# Reading a minibinder's interface with peptide deformylase 2

The surface this binder covered on peptide deformylase 2 from Clostridium perfringens ran from glycine-containing, acidic loops, across a hydrophobic patch, to a glutamate-rich strand at the C-terminus. The 76-residue minibinder met it with three helices and a strand of its own.

Target sequence: MAVKKIVQIGHEALKKVSEPVKDVNEVKGLIQDLKDTLATVEGIGLAAPQIAVNKRVVYINFGDGENEYVLINPEVTGVSKETYEDYEGCLSYVMHEGLVERPRAVRIQALNEKGELKVYEAQDLLARCFLHEIDHLEGIMYVDRAKEMYELVEK

Starting binder: MKVKVLLEKAKKKFPRILGKYEKEFREYLNKYLKENGMTPDSEMSAGEFLQVFLEFQRAVKYERRLPKNGKKIKVN

This is the structural model for those sequences.
Amino acid sequence: MAVKKIVQIGHEALKKVSEPVKDVNEVKGLIQDLKDTLATVEGIGLAAPQIAVNKRVVYINFGDGENEYVLINPEVTGVSKETYEDYEGCLSYVMHEGLVERPRAVRIQALNEKGELKVYEAQDLLARCFLHEIDHLEGIMYVDRAKEMYELVEK
Amino acid sequence: MKVKVLLEKAKKKFPRILGKYEKEFREYLNKYLKENGMTPDSEMSAGEFLQVFLEFQRAVKYERRLPKNGKKIKVN
């Protein structure tokens, strides 16, 4: 159990394709580190590369008691034809946002913490969050997809 | 889930921003609810609620610096 440093854009771990998890028992510590780290910041999702571990593990928590996900070896199995633009930010690129077009809905499959294969269907923010976090496992950041980038200036 | 319940959960998830800006967020949220024919007792998905909150969070702490070529977006 540990709070980890969230690495920033330019760090080599963010550019790598992450390795599949072969045994979910080997990533229990990593999963807890993601949970602990996300709890210290005001974000809703965190991928293992963002704490410099190139394993295919994503953690998402909306804080509503219902939308909390551990995704191990996630794969996108379908996307809607409809797309929409919205702003995205990333804990690994502070003080910036990008306007990113993504599918409105997605279907993914992934192992959960228990190693059970689950299918998730999501739309709107959750779909965007799934795709954003899965991109990190491919070494892709939202800046690579953004139509326009904006700098956030403190008021 | 009722908007008022989502708000209480958000205060736990985002204690730093809502500890400072709860009043302003309540005003922003109430404007959004009214514009959509809703009240704090209305149901809302966590996703929609979070999208409203995330846009508020960015607007209250920061302004977006627009590209020089004049692309129009919300909040500067």
């Amino acid at each position: 159990m540990a709070v980890k440093k969230i690495v920033q854009i330019g760090h080599e771990a963010l550019k790598k394709v992450s390795e599949p998890v072969k045994d979910v028992n080997e990533v229990k510590g990593l999963i807890q580190d993601l949970k602990d780290t996300l709890a210290t910041v005001e974000g809703i999702g965190l991928a293992a590369p963002q704490i410099a571990v190139n394993k295919r593990v994503v953690y998402i928590n909306f804080g509503d008691g219902e939308n909390e996900y551990v995704l191990i070896n996630p794969e996108v199995t379908g996307v809607s034809k409809e797309t929409y633009e919205d702003y995205e930010g990333c804990l690994s690129y502070v003080m910036h946002e990008g306007l990113v077009e993504r599918p409105r809905a997605v279907r993914i499959q992934a192992l959960n913490e228990k190693g059970e294969l689950k299918v998730y269907e999501a739309q709107d923010l959750l779909a965007r969050c799934f795709l954003h976090e899965i991109d990190h496992l491919e070494g892709i950041m939202y800046v690579d997809r953004a139509k326009e980038m904006y700098e956030l200036v403190e008021k | 889930m009722k908007v008022k319940v989502l708000l209480e959960k958000a205060k736990k998830k985002f204690p730093r921003i809502l500890g400072k800006y709860e009043k302003e967020f309540r005003e922003y949220l109430n404007k959004y609810l009214k514009e959509n024919g809703m009240t704090p007792d209305s149901e809302m998905s966590a996703g929609e609620f979070l999208q409203v909150f995330l846009e508020f969070q960015r607007a209250v702490k920061y302004e977006r610096r627009l590209p020089k070529n004049g692309k129009k977006i919300k909040v500067n």

Every structure and binding change here was computed by a prediction model, and none was measured. Each mutation was made on the best design so far, the incumbent, and was carried forward only if predicted to improve on it.

## Helix 1 and the pairing strand

The first mutation was K13->I, in binder helix 1, where the lysine had hydrogen-bonded to the backbone of target G43 and N61 and rested against G63. Next to the incumbent, this mutant was predicted to bind far worse. It could not be placed reliably on the target. Isoleucine has no side-chain hydrogen-bond donor, so the binder probably lost an anchor.

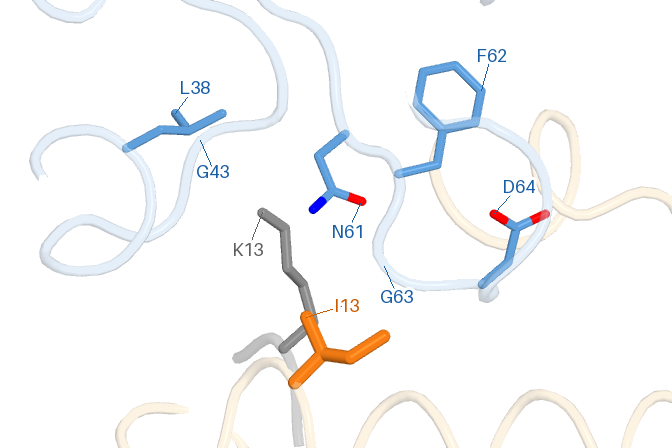
K13->I overlaid on the earlier pose, with the old side chain gray, the new one orange, and target residues including G43, N61 and G63 blue. Here and below, any dashes link polar atoms that lie close in one sampled model; only those that persist from model to model count as bonds in the text.

Y62->R replaced a tyrosine in binder strand 1 that lay against target M95, L152 and E154. Predicted binding deteriorated versus the incumbent. Of those partners the arginine kept only L152. Elsewhere, binder E63 gained packing with target V153, while binder R16 lost its salt bridge to target E42. The ring likely covered this partly hydrophobic surface better than a flexible, charged chain.

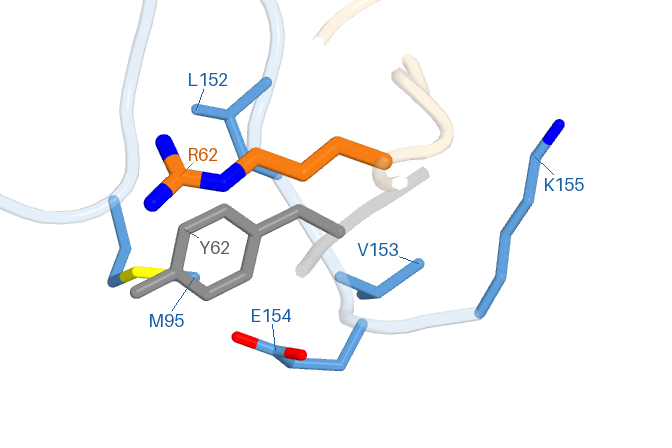
Y62->R beside target M95, L152 and E154.

Farther along that strand, P67->S changed a proline that only grazed target M149 and Y150. What it produced was essentially unaltered predicted binding. Serine contacted target M149 and formed a backbone hydrogen bond with it, plausibly using the amide hydrogen that proline lacks. That bond alone was apparently not enough to matter.

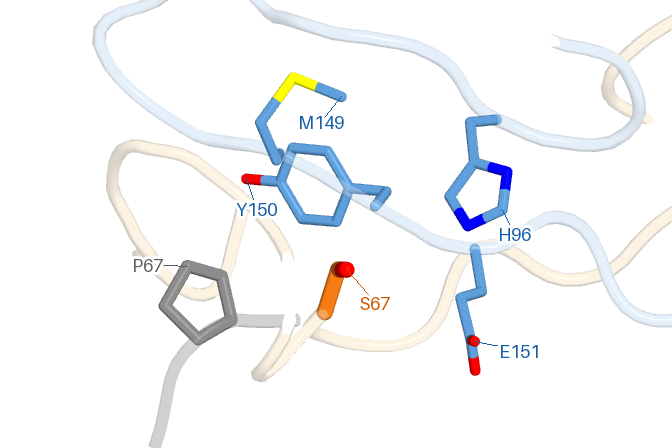
P67->S near target M149, Y150 and E151, with the old binder overlaid on the new pose.

K13->N put a polar residue in place of the lysine that reached the backbone of target G43 and N61. Compared with the incumbent, the mutant was expected to bind far worse, and no trustworthy arrangement of the complex emerged. Asparagine can donate hydrogen bonds but, like isoleucine, is short and neutral, which suggested that the site needed lysine's reach, its charge or both.

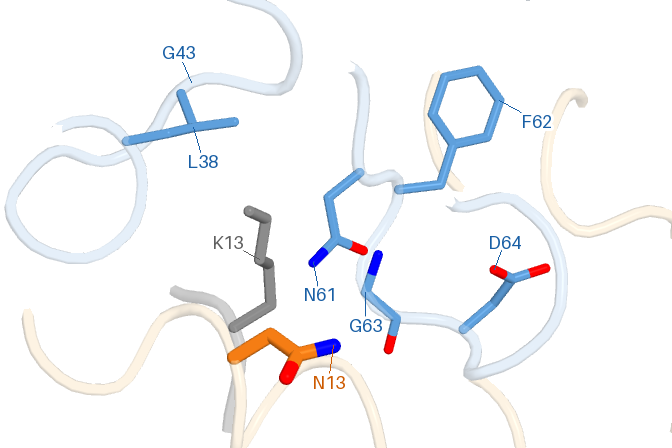
K13->N overlaid on the earlier pose, among target G43, N61, F62 and G63.

R65->Y altered a binder strand residue that paired with the backbone of target E151 and leaned on V153. Predicted binding improved, and this mutant became the incumbent. Tyrosine kept both interactions. Elsewhere, target E154 gained a salt bridge from binder K20, a hydrogen bond from binder Y21 and packing from binder K61, while binder R64 lost its packing with target Y150. Tyrosine suits β-strands and may have settled the pairing in a way that helped around E154.

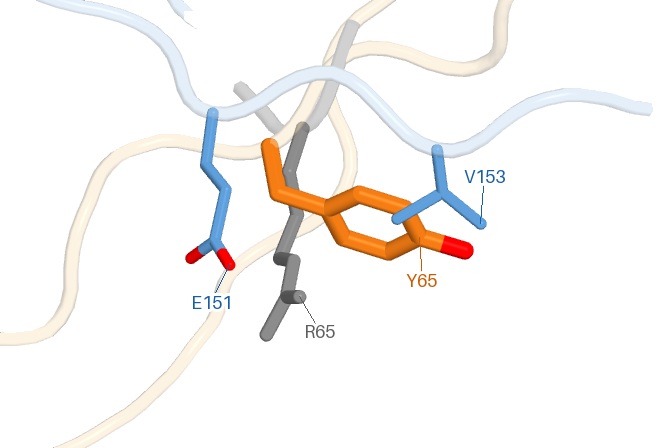
R65->Y alongside target E151 and V153.

## Helices 2 and 3 and the neighboring loop

P15->G removed a proline at the start of binder helix 2 that sat against target E42. The result was weaker predicted binding. Glycine made a backbone hydrogen bond to E42, and binder K13 and R64 picked up contacts with target F62 and Y150, respectively. Those gains did not explain the decline. Perhaps the rigid proline had helped hold this turn in shape.

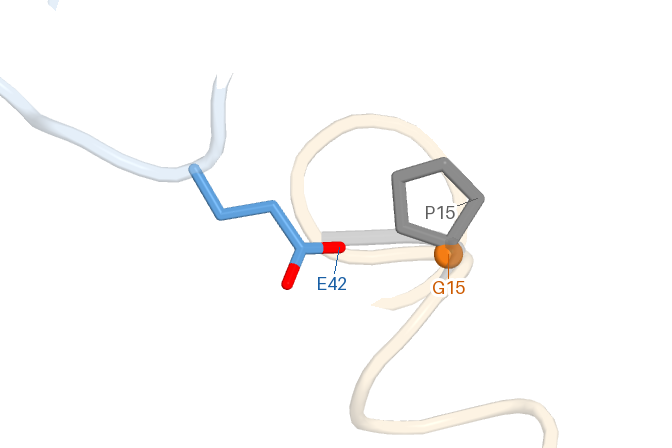
P15->G next to target E42.

In binder helix 3, L50->V shortened a leucine nestled against target F62 and L125. Next to the incumbent, the mutant was modelled as binding far worse. Valine still touched both residues, and binder R64 regained target Y150, but binder Y21 lost its hydrogen bond to target E154. Being shorter and β-branched, valine probably filled the hydrophobic patch less well and suited the helix less.

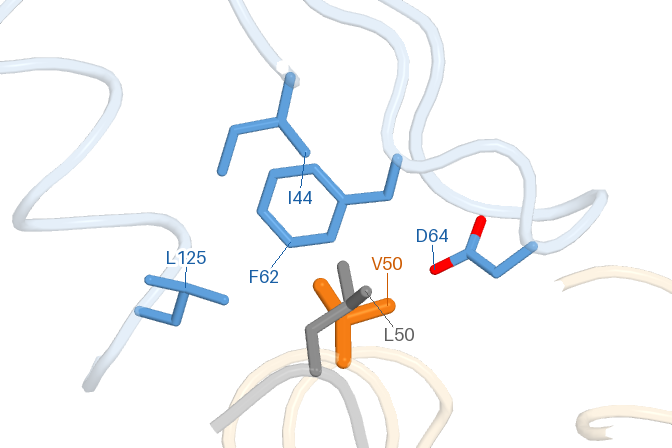
L50->V with target I44, F62, D64 and L125.

R58->E reversed the charge of a helix 3 arginine that lay on target Y87 and formed a salt bridge with E97. Computed binding deteriorated sharply. The glutamate sat against target E97, and the contacts of binder K20, Y21 and K61 with target E154 disappeared. Repulsion between neighboring carboxylates was the likely cause, with effects reaching the target's C-terminus.

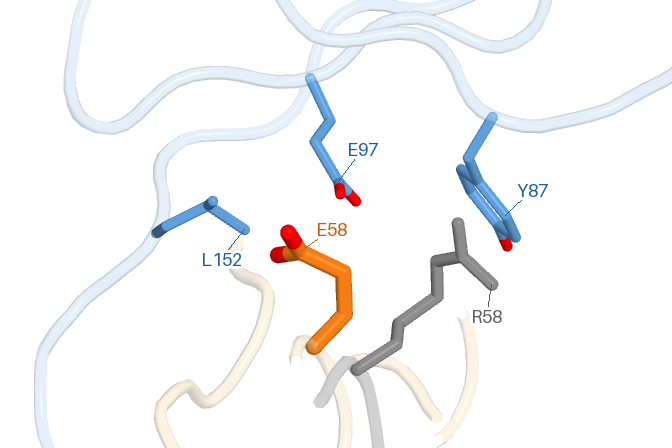
R58->E with target Y87, E97 and L152.

F14->Y added a hydroxyl to the binder loop phenylalanine that rested on target E42. What this produced was far weaker predicted binding. The ring still met E42, and binder K13 and L50 gained contacts with target F62 and I44, respectively, but K13 lost its hydrogen bond to the backbone of target N61. Accommodating the hydroxyl may have nudged that sensitive lysine out of position.

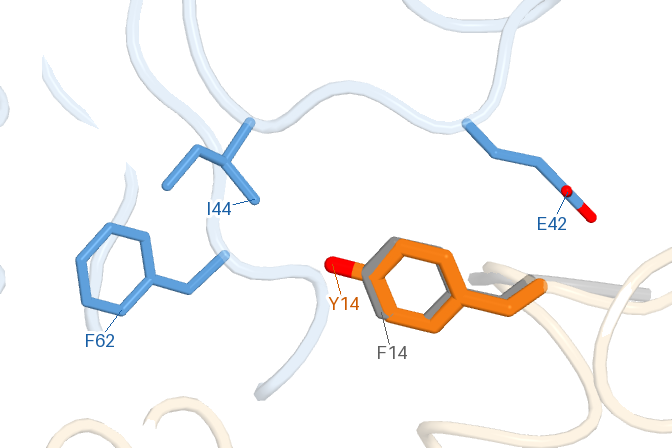
F14->Y near target E42, I44 and F62.

G47->S gave a side chain to a helix 3 glycine at the fringe of target F62 and L125. The mutant was predicted to bind about as well as the incumbent. Serine only brushed those residues and target L126, so there seemed to be room for a small side chain but little for it to do.

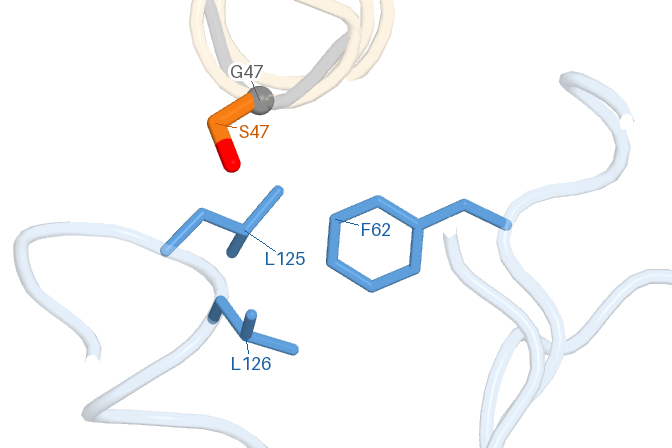
G47->S near target F62, L125 and L126.

At the end of helix 3, K61->V replaced a lysine that contacted target E154 and paired with the backbone of K155. Predicted binding improved over the incumbent, and V61 was carried forward with Y65. Valine preserved both interactions. Binder R16 now formed a salt bridge with target E154, while binder Y21 pressed against E154 and hydrogen-bonded to the backbone of target K155. In exchange, binder R16 and I17 lost packing with target E42, and R16 released the backbone of target T40. Removing the long lysine may have let helix 2 close around the target's tail.

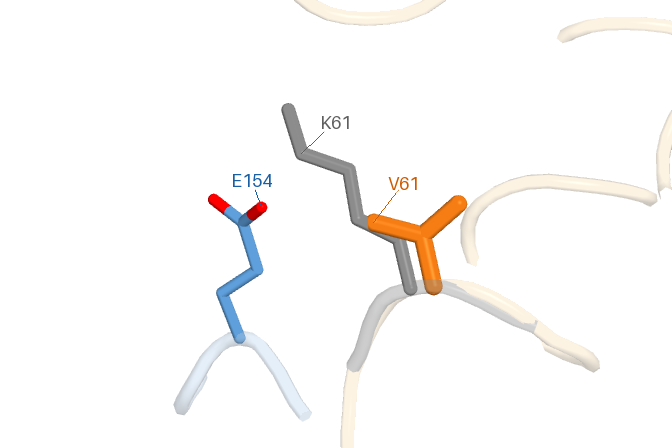
K61->V beside target E154.

## Along the rim of the interface

L66->V trimmed a binder strand leucine that touched target E148 and Y150. It left predicted binding about where it was. Valine retained only Y150, which suggested that the E148 contact contributed little.

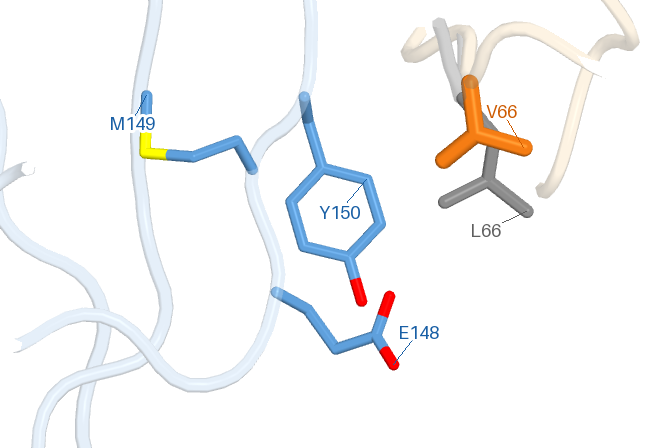
L66->V with target E148, M149 and Y150.

Q51->R swapped out a helix 3 glutamine that hydrogen-bonded to target D86. Next to the incumbent, the mutant was expected to bind about equally well. Arginine made only glancing contact with target D86 and L125, forming no salt bridge despite the nearby acid. The original hydrogen bond therefore looked dispensable.

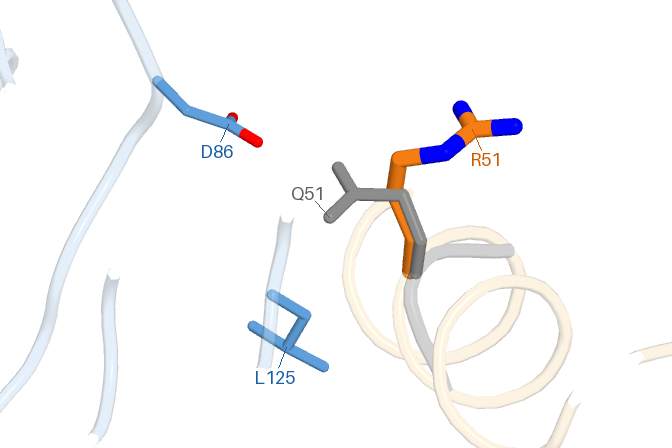
Q51->R near target D86 and L125.

In helix 1, K9->N shortened a lysine that lay against target D64. Modelled binding deteriorated versus the incumbent. Asparagine scarcely reached target G63 and D64, so the likely cost was lost coverage of that loop.

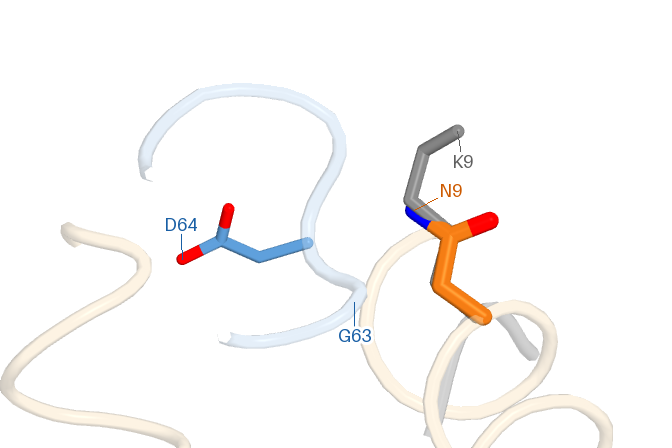
K9->N beside target G63 and D64.

P67->L placed a larger hydrophobic residue where the binder's proline had skimmed target M149 and Y150. What it produced was tighter predicted binding, and L67 joined Y65 and V61 in the incumbent. Leucine paired with the backbone of target M149 and packed against M149, Y150 and E151. Binder R64 also traded a hydrogen bond to target Y87 for packing. Serine had made the same backbone bond without benefit, albeit in an earlier incumbent, so leucine's broader contact probably made the difference.

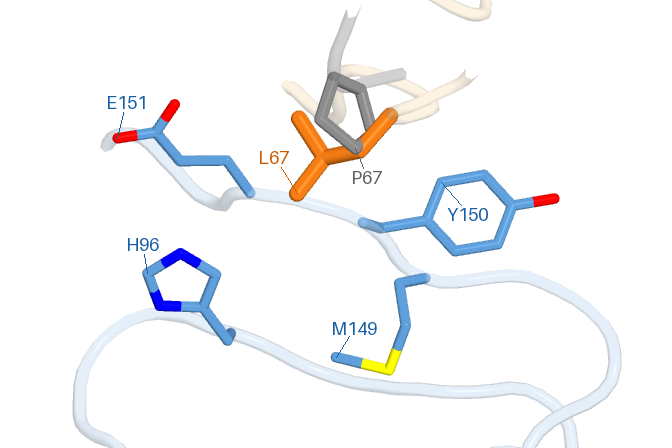
P67->L with target H96, M149, Y150 and E151.

R16->K changed the helix 2 arginine whose backbone hydrogen-bonded to target E42 and whose side chain formed a salt bridge with E154. The mutant was predicted to bind about as well as the incumbent. Lysine kept the backbone bond, but the salt bridge went, as did binder V61's packing with target E154. Neither seemed essential, perhaps because binder K20 and Y21 also engaged that glutamate.

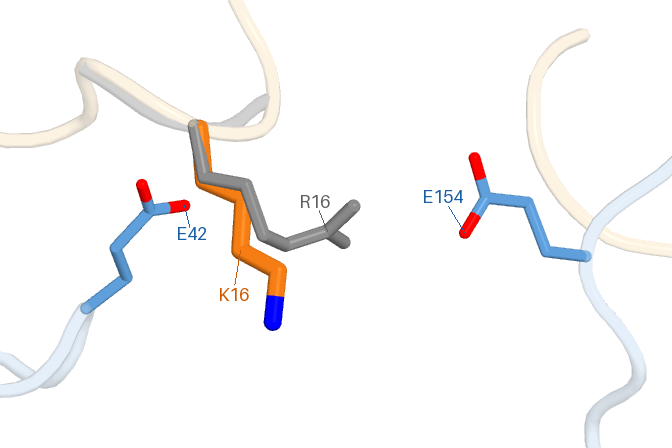
R16->K with target E42 and E154.

L66->M put a flexible chain in place of the strand leucine contacting target E148 and Y150. Computed binding held steady. Like valine, methionine kept only Y150, consistent with a position that accepted several hydrophobic shapes.

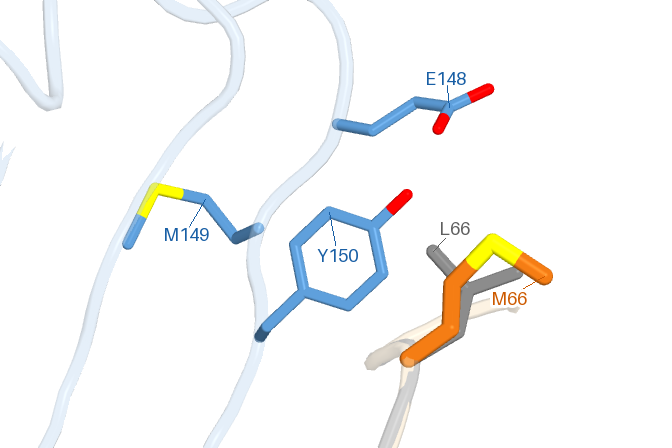
L66->M alongside target E148, M149 and Y150.

K74->L, in binder strand 2, replaced a lysine that had no lasting contact with the target. It brought no appreciable change in predicted binding. Leucine made no stable contact either, presumably because the position lay outside the interface.

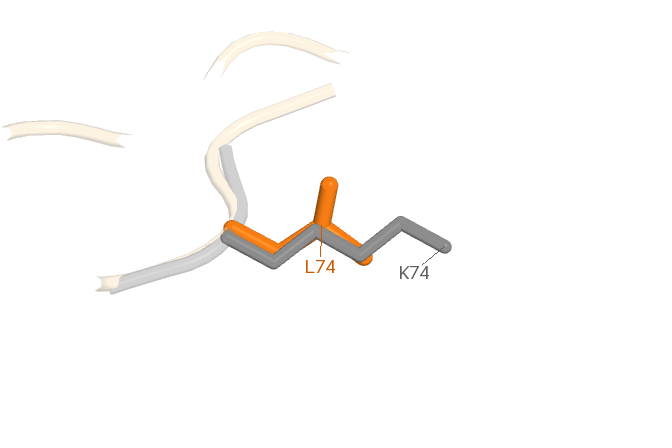
K74->L, with no target residue close enough to draw.

K9->Y set an aromatic ring where the helix 1 lysine met target D64. Next to the incumbent, the mutant was modelled as binding about equally well. Tyrosine lay against both target G63 and D64. Taken with the asparagine mutant, this suggested that reach mattered more here than positive charge.

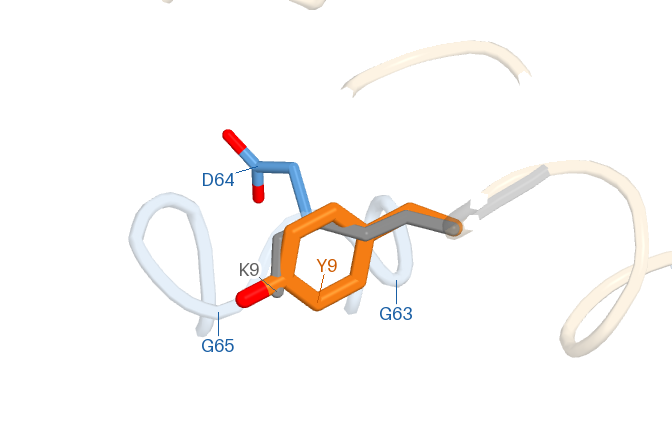
K9->Y beside target G63, D64 and G65.

## The interface as a whole

The best design carried R65->Y, K61->V and P67->L. It was predicted to bind far better than the starting binder, and its interface was modelled with confidence.

Final binder: MKVKVLLEKAKKKFPRILGKYEKEFREYLNKYLKENGMTPDSEMSAGEFLQVFLEFQRAVVYERYLLKNGKKIKVN

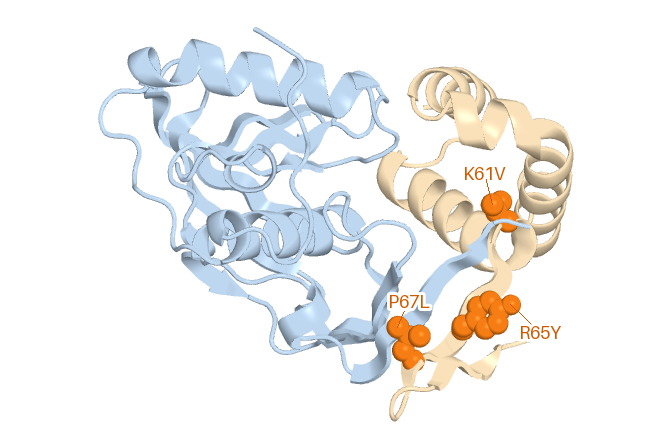
The whole final complex, with the target pale blue, the binder pale orange, and the side chains from R65->Y, K61->V and P67->L as orange spheres.

At the target's loops, the predictions favored a long, positive hydrogen-bond donor at binder position 13 to reach the backbone of target G43 and N61, followed by phenylalanine at 14 and proline at 15. Binder position 9 did best with a side chain long enough to cover target D64. In helix 3, they favored leucine at 50 against target F62 and L125, and arginine at 58 opposite target E97.

Along the target's C-terminal strand, they favored extended backbone pairing supported by hydrophobic or aromatic side chains: valine at binder position 61, tyrosines at 62 and 65, and leucine at 67. Although that stretch of the target was acidic, neutral residues did better than positive ones at 61, 62 and 65. Binder positions 16, 47, 51, 66 and 74 tolerated the substitutions tried.

The changes most worth avoiding, by these predictions, were a short neutral residue at binder position 13, an added hydroxyl at 14, a smaller β-branched residue at 50 and a negative charge at 58. Asparagine at 9, glycine at 15 and arginine at 62 carried smaller but clear predicted costs.